# Fitting a nanobody to the helices of CopZ

Covering a small protein's surface means satisfying two kinds of chemistry at once. On the copper chaperone CopZ from Veillonella, the site considered here mixed nonpolar side chains, which favor burial, with charged ones, which need water or a polar partner.

The target sequence: MCKDCGCGEDNGVVTKVFTVPGMMCSNCKETVEDASLGLPGVLSAEVDLPEKTATVSFDPAKVSVETITTAIEKTGFEVASVADGVHKHSHGLMGTLKRLFK

The starting nanobody: QVQLVESGGSLVQPGGSLRLSCAASGRTDSLANMGWFRQAPGKEREFVAAIILSIDLTNYADSAKGRFTLSRDNTKNTVYLQMNSLKPDDTAVYYCAAHERGSGYRTIENPDYWGQGTQVTVSS

This is the structural model for those sequences.
């Protein structure tokens, strides 16, 4: 059960970022996204080809990180790491400013 | 642009077995997955099983695990649902369903294509 800790009404959704360094093309992107989206419990899957990542949001009661990793690896690409994620479209302006000052 | 045709629905006794078939035609190379849903009288349509075509990975609803087996024949663009140990609760219209690659709504519960359905009745 979720106590009132500031969680949104979509609580129970987990987002993970899978690093998949072998993805090189738009067909690889579609294949990994489709494999992830075909699992019951996956709500979204978005590949960022330049970063070689797949960001997957899912219901942890229905599907696990291990299951998602297995599906991605069955497409022929190794999952090198998995990290906690947030939705990818954060403030683009702040990201741009960080690059300019670094 | 893809058509799905189910067959194999029948009346069977409890404990019996039945195999459903779903043949896909048209632009079938555009499909990401194929699978089965069912709808019992007075209930919502529910997921039964699906196969992710690119990796041959099958997923089953809890109600189907251990009793139902999804398989396919690549040469015929056909998927099969082998249903064993049937119970009266399995009585439903069974629908074949499929998702387009890289397009449309992206969850398993919202397919892009539906068949017309085939009736399975398990009499007690």
């Amino acid at each position: 059960m979720c106590k009132d800790c500031g969680c949104g009404e979509d609580n129970g959704v987990v987002t993970k970022v899978f690093t998949v360094p072998g993805m090189m093309c738009s067909n690889c992107k579609e294949t990994v996204e489709d494999a992830s989206l075909g699992l019951p419990g996956v709500l979204s899957a978005e590949v960022d080809l330049p970063e070689k990542t797949a960001t997957v949001s899912f219901d942890p009661a229905k599907v696990s990180v291990e299951t998602i990793t297995t599906a991605i690896e069955k497409t022929g690409f190794e999952v090198a790491s998995v990290a906690d994620g947030v939705h990818k479209h954060s403030h683009g302006l702040m990201g741009t400013l960080k690059r300019l000052f670094k | 642009q893809v058509q799905l045709v189910e067959s194999g629905g029948s009346l069977v006794q409890p404990g019996g077995s039945l195999r459903l078939s779903c043949a896909a035609s048209g632009r079938t190379d555009s499909l990401a997955n194929m699978g089965w849903f069912r709808q019992a009288p007075g209930k919502e349509r529910e997921f039964v099983a699906a196969i992710i075509l690119s990796i041959d990975l099958t997923n089953y609803a809890d109600s189907a695990k251990g009793r139902f087996t999804l398989s396919r024949d690549n040469t015929k663009n056909t998927v099969y649902l082998q249903m064993n140990s049937l119970k009266p609760d399995d009585t439903a219209v069974y629908y074949c369903a499929a998702h387009e690659r890289g397009s449309g709504y992206r969850t398993i519960e919202n397919p892009d294509y539906w068949g017309q359905g085939t009736q399975v009745t398990v009499s007690s």

Structures were computed, and the effect of each sequence change was inferred from those models rather than measured. Numbering runs sequentially along each chain, not by an antibody scheme, and replacements always refer to the binder. Each round was compared with the parent sequence, the best design up to that point.

At the start, the binder's CDR2 residues I52, I55 and L57 lay against the target's helices, while F47, N59 and I108 gathered around the target's loop residue P40. CDR3 also reached the target's acidic E30 and D34.

## CDR1, CDR2 and the helical face

Following the first round's replacements, A to S at position 32, T to I at 58 and E to L at 100, the binder was predicted to bind about as strongly as before. In CDR1, S32 rested against the target's D34 just as alanine had. Position 58 made no lasting contact either way, and L100 only grazed D34. The added nonpolar surface apparently found little to cover, and the parent sequence was retained.

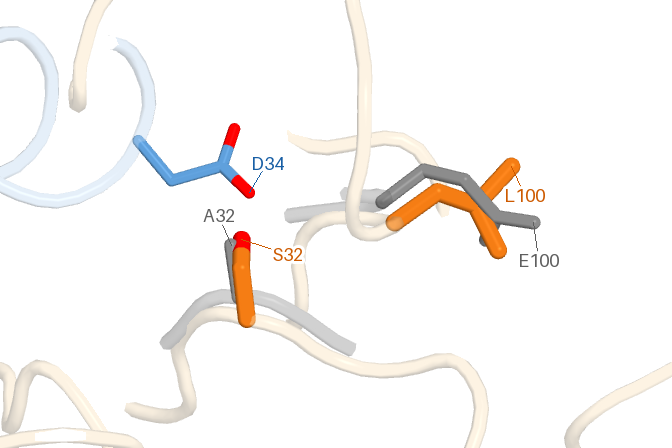
A to S at 32 and E to L at 100 near the target's D34, with old side chains gray, new ones orange and target residues blue. The close-ups each come from a single predicted structure, whose polar contacts are dashed; the discussion ignores those that don't recur across predictions.

With I to S at position 55 and L to E at 57, round two was expected to bind far less avidly. Both original CDR2 side chains had leaned on the target's A71 and K74, with I55 also reaching T75. The variant had no reliable placement. Although glutamate can pair with lysine, stripping nonpolar cover from this helix probably cost more than any such attraction offered.

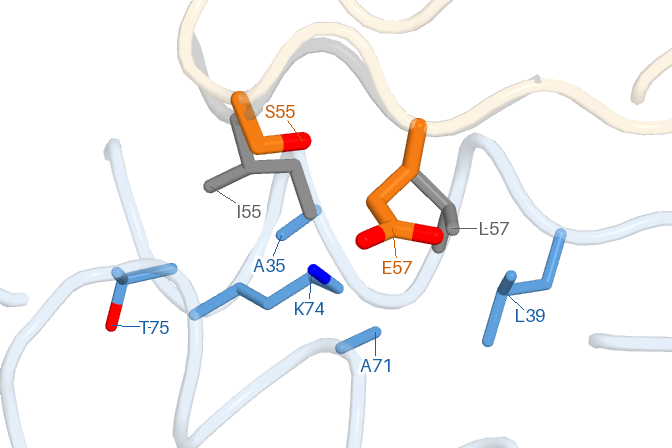
I to S at 55 and L to E at 57, overlaid on the earlier pose beside the target's A71, K74 and T75.

Round three, L to M at position 57 and H to S at 99, gave what was likely a better binder than the parent sequence. M57 kept leucine's contacts and added the target's L39 and T70, plausibly because its longer, flexible chain could follow the surface. Position 99 had no steady contact before or after. Elsewhere, the binder's E109 gained contact with the target's P40 and a salt bridge to K62, while the binder's R101 lost a hydrogen bond to the target's N27. Neither replacement was tested alone, and both were carried forward.

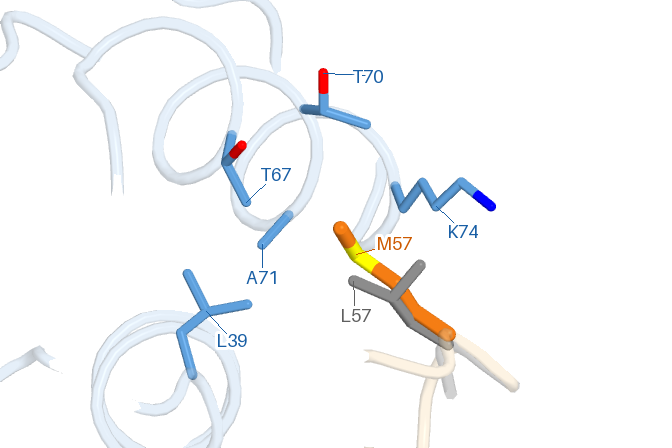
L to M at 57 among the target's L39, T70, A71 and K74.

For round four, N to Q at position 33, M to V at 57 and N to Y at 59, predicted binding was much lower. The binder's N33 had skimmed the target's G38, and its N59 had touched P40. No dependable complex emerged. Valine may have lacked methionine's reach, or tyrosine may have crowded the proline.

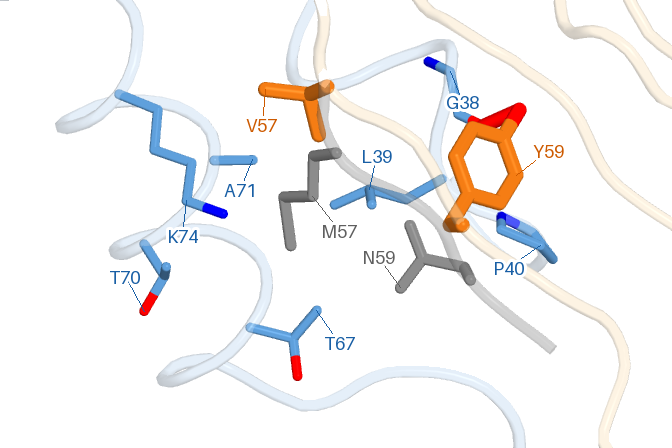
M to V at 57 and N to Y at 59 near the target's L39, P40 and A71.

## CDR3 and the neighboring loops

The computed verdict on round five, N to T at position 33 and T to W at 107, was sharply worsened binding. In CDR3, T107 had sat against the target's strand residue L43. Tryptophan can suit a leucine neighbor, but it needs far more room. Crowding was one possibility, though the variant's position was too uncertain to separate that from the change at 33.

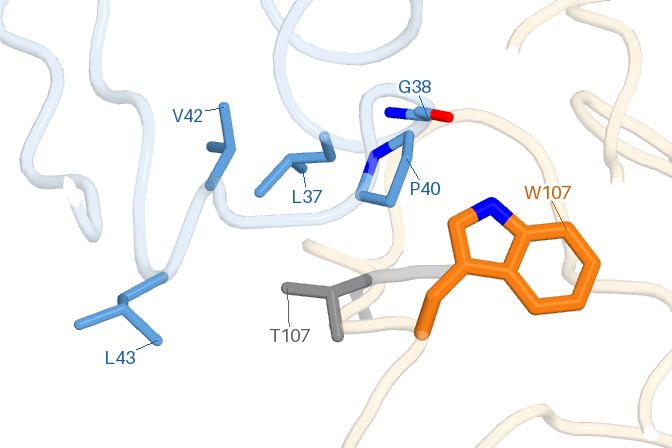
T to W at 107, overlaid on the earlier pose near the target's L37, V42 and L43.

Following N to G at position 59, G to D at 102 and S to R at 103, round six was predicted to bind much more weakly and found no convincing pose. The backbone of the binder's G102 had hydrogen-bonded to the target's E30 and D34, so aspartate there could have brought like charges together. Glycine at 59 also removed a side chain from the target's P40, while arginine added bulk where S103 had only brushed the target's D34 and L37.

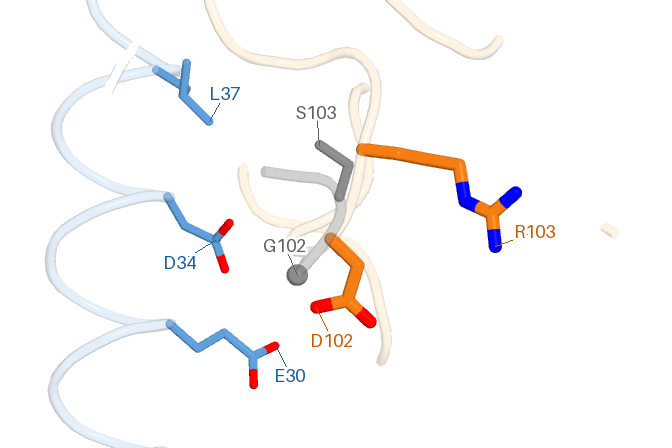
G to D at 102 and S to R at 103, overlaid on the earlier pose by the target's E30, D34 and L37.

With R to K at position 101, Y to N at 105 and I to R at 108, round seven was modelled as binding far less avidly. K101 lost arginine's salt bridge to the target's E30, and N105 lost tyrosine's faint contact with L37. I108 had covered the target's G38 and P40 and formed a backbone-to-backbone hydrogen bond with L37; R108 kept only the P40 contact. The binder's E109 also let go of the target's P40 and K62. A long, charged side chain seemed poorly suited to this close fit.

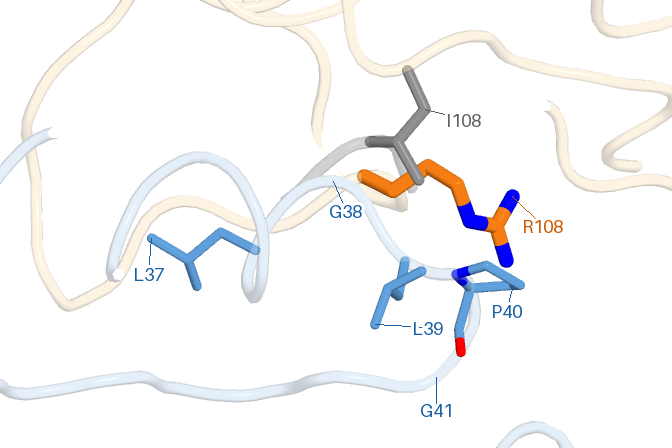
I to R at 108 by the target's L37, G38 and P40, with the old binder overlaid on the new pose.

Round eight, A to Q at position 32 and T to Y at 107, was likely a much poorer binder than the parent sequence. Both replacements enlarged small side chains, which had touched the target's D34 and L43 respectively. The model could not place the variant securely, which fitted the idea of limited room without proving it.

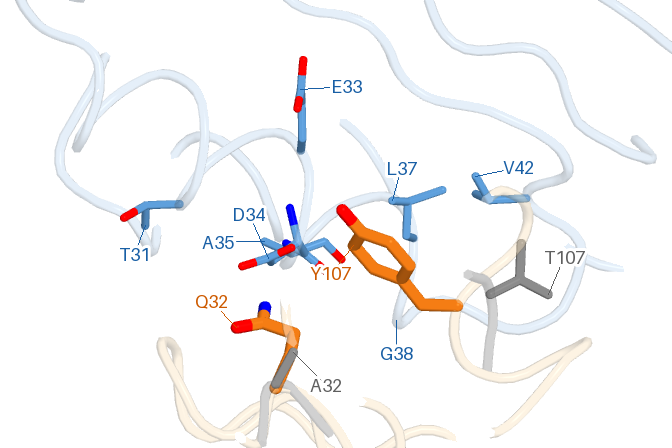
A to Q at 32 and T to Y at 107, overlaid on the earlier pose near the target's D34, L37 and V42.

For round nine, I to F at position 55, G to D at 102 and G to R at 104, computed binding was far lower, with no trustworthy pose. Phenylalanine put a rigid ring where isoleucine had fitted the target's A71, K74 and T75. G104 had lightly touched the target's E33, L37 and A45. Losing both glycines may have restricted CDR3's shape, and aspartate again threatened repulsion from the target's acids.

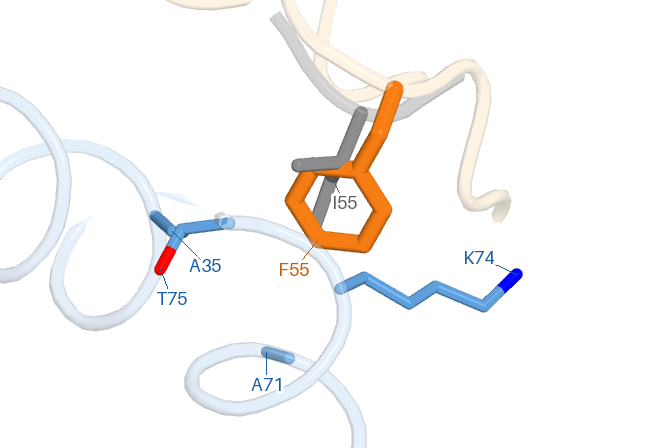
I to F at 55, overlaid on the earlier pose against the target's A71, K74 and T75.

## Around the target's G38 and L39

The predicted verdict on round ten, A to S at position 32 and I to L at 52, was greatly worsened binding. I52 had nestled against the target's A35, G38 and L39, and the variant had no well-defined pose. Since S32 had been tolerated in round one, suspicion fell on leucine, which has isoleucine's size but branches farther from the backbone. That earlier test, however, used a different background.

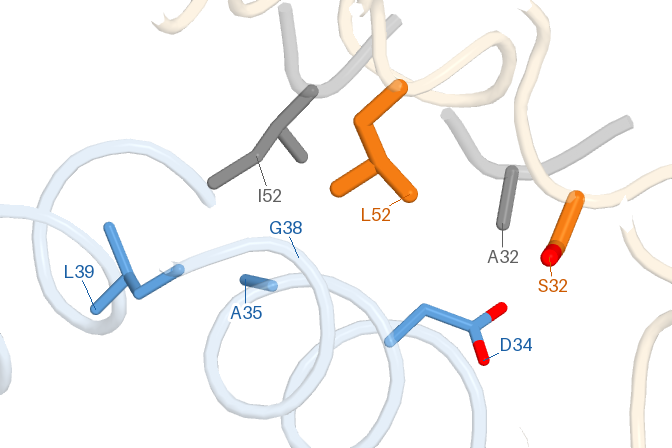
I to L at 52 and A to S at 32 beside the target's D34, A35, G38 and L39.

Following M to I at position 57, T to F at 107 and E to Q at 109, round eleven was expected to bind much more weakly. E109 had touched the target's P40, hydrogen-bonded to the G41 backbone and paired with K62; neutral glutamine could not keep that salt bridge. With a shorter side chain at 57, another ring at 107 and no credible pose, the cause remained open.

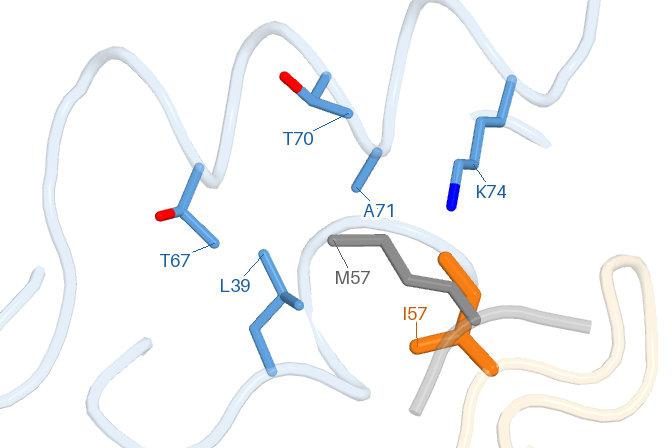
M to I at 57 near the target's L39, T70, A71 and K74.

With N to H at position 33, T to P at 107 and I to V at 108, round twelve was predicted to bind more avidly. Where asparagine had skimmed the target's G38, H33 lay against L37 and G38 and hydrogen-bonded to the backbone of D34 and G38. P107 preserved contact with the target's L43. V108 kept isoleucine's interactions and added the target's L39, perhaps because the smaller side chain settled closer. All three replacements entered the parent sequence.

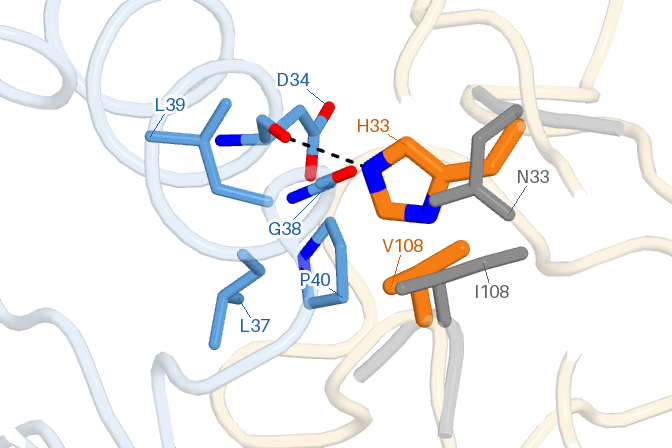
N to H at 33 and I to V at 108 around the target's D34, L37, G38, L39 and P40.

## The edges near D34 and L43

Round thirteen, A to S at position 32 and N to S at 110, was likely a far poorer binder than the parent sequence. S32 only grazed the target's D34, and position 110 had no steady contact in either form. The binder's I52 lost the target's L39, while its Y105 picked up the target's S44. These modest shifts did not explain so large a drop.

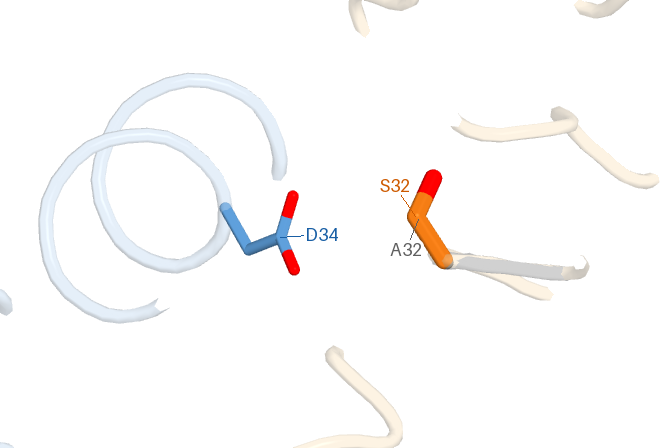
A to S at 32 by the target's D34, with the old binder overlaid on the new pose.

For round fourteen, I to F at position 52 and P to A at 107, predicted binding was much lower, and the placement was unreliable. Phenylalanine may have been too large for isoleucine's spot against the target's A35, G38 and L39, again suggesting that shape mattered there. Alanine also offered less surface to the target's L43.

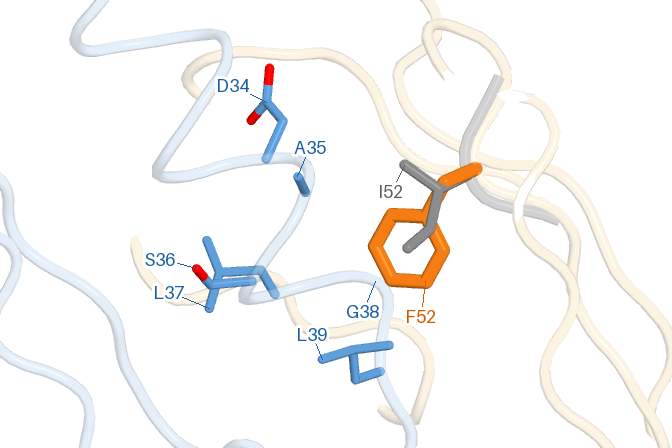
I to F at 52, overlaid on the earlier pose against the target's A35, G38 and L39.

The modelled verdict on round fifteen, A to Q at position 32 and Y to T at 105, was severely worsened binding. Q32 still touched the target's D34, but T105 gave up tyrosine's contact with E46 and merely brushed L37. The binder's H33 shifted from the target's L37 and G38 toward D34. New interactions of the binder's R101 and R106, with the target's T31 and L43 respectively, apparently did not compensate.

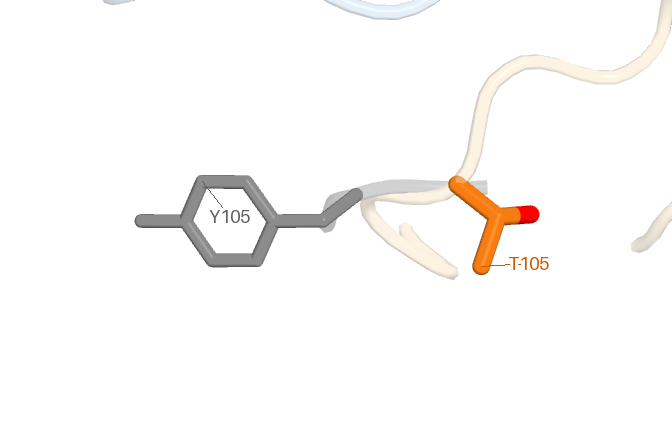
Y to T at 105, with the old binder overlaid on the new pose and no target residue close enough to draw.

Following Y to N at position 105 and R to Q at 106, round sixteen was predicted to bind more weakly. N105 lost contact with the target's E46, while Q106 met L43 where arginine had skimmed L37. Despite some new contacts nearby, the binder's V108 lost its backbone bond to the target's L37, and its E109 left P40. Tyrosine may have helped hold the loop in position, though it was never replaced alone.

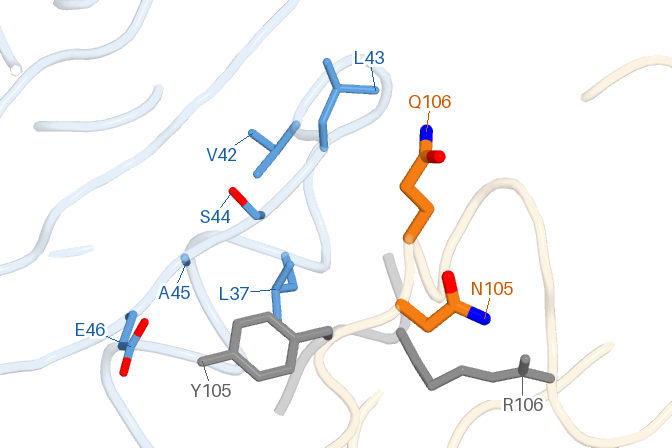
Y to N at 105 and R to Q at 106 near the target's L37, L43 and E46.

With H to N at position 33 and P to T at 107, round seventeen was expected to bind more avidly. N33 surrendered histidine's hydrogen bonds and only skimmed the target's G38, while T107 still touched L43, so the contacts did not explain the gain. Both reversions were kept. The result differed from the round three design only by I to V at position 108, which isolated valine as a predicted improvement.

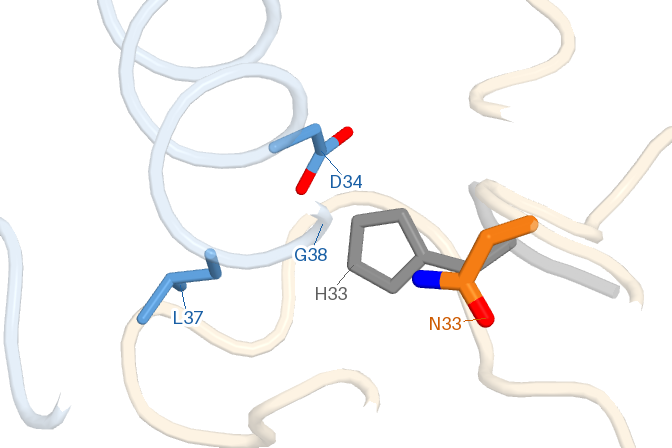
H to N at 33 beside the target's D34, L37 and G38.

## What CopZ asked of a binder

Round seventeen gave the best design overall, with a confidently modelled interface and far better predicted binding than the start. It retained L to M at position 57, H to S at 99 and I to V at 108.

Its sequence: QVQLVESGGSLVQPGGSLRLSCAASGRTDSLANMGWFRQAPGKEREFVAAIILSIDMTNYADSAKGRFTLSRDNTKNTVYLQMNSLKPDDTAVYYCAASERGSGYRTVENPDYWGQGTQVTVSS

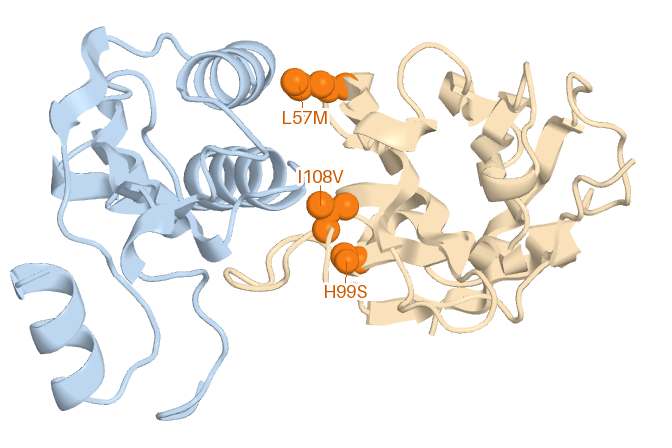
The final complex, with the target pale blue, the binder pale orange and side chains that differ from the start as orange spheres.

The predictions favored closely fitted, nonaromatic hydrophobic side chains in CDR2: I52 against the target's A35, G38 and L39, I55 along A71, K74 and T75, and flexible M57 bridging L39 and the A71 helix. The binder's F47 and N59 flanked the target's P40.

In CDR3, they favored compact V108, with its backbone bonded to the target's L37, and acidic E109 facing the target's K62. The binder's small A32 and G102 suited the target's D34, and its modest T107 suited L43.

Designs fared poorly with aromatic rings at 52, 55 or 107, charge at 57, 102 or 108, shorter branched residues at 57, or loss of Y105. Those replacements all came with others, so they were cautions rather than isolated effects. Overall, the predictions favored a snug nonpolar fit around the target's G38, L39 and P40, with complementary charge at its edge.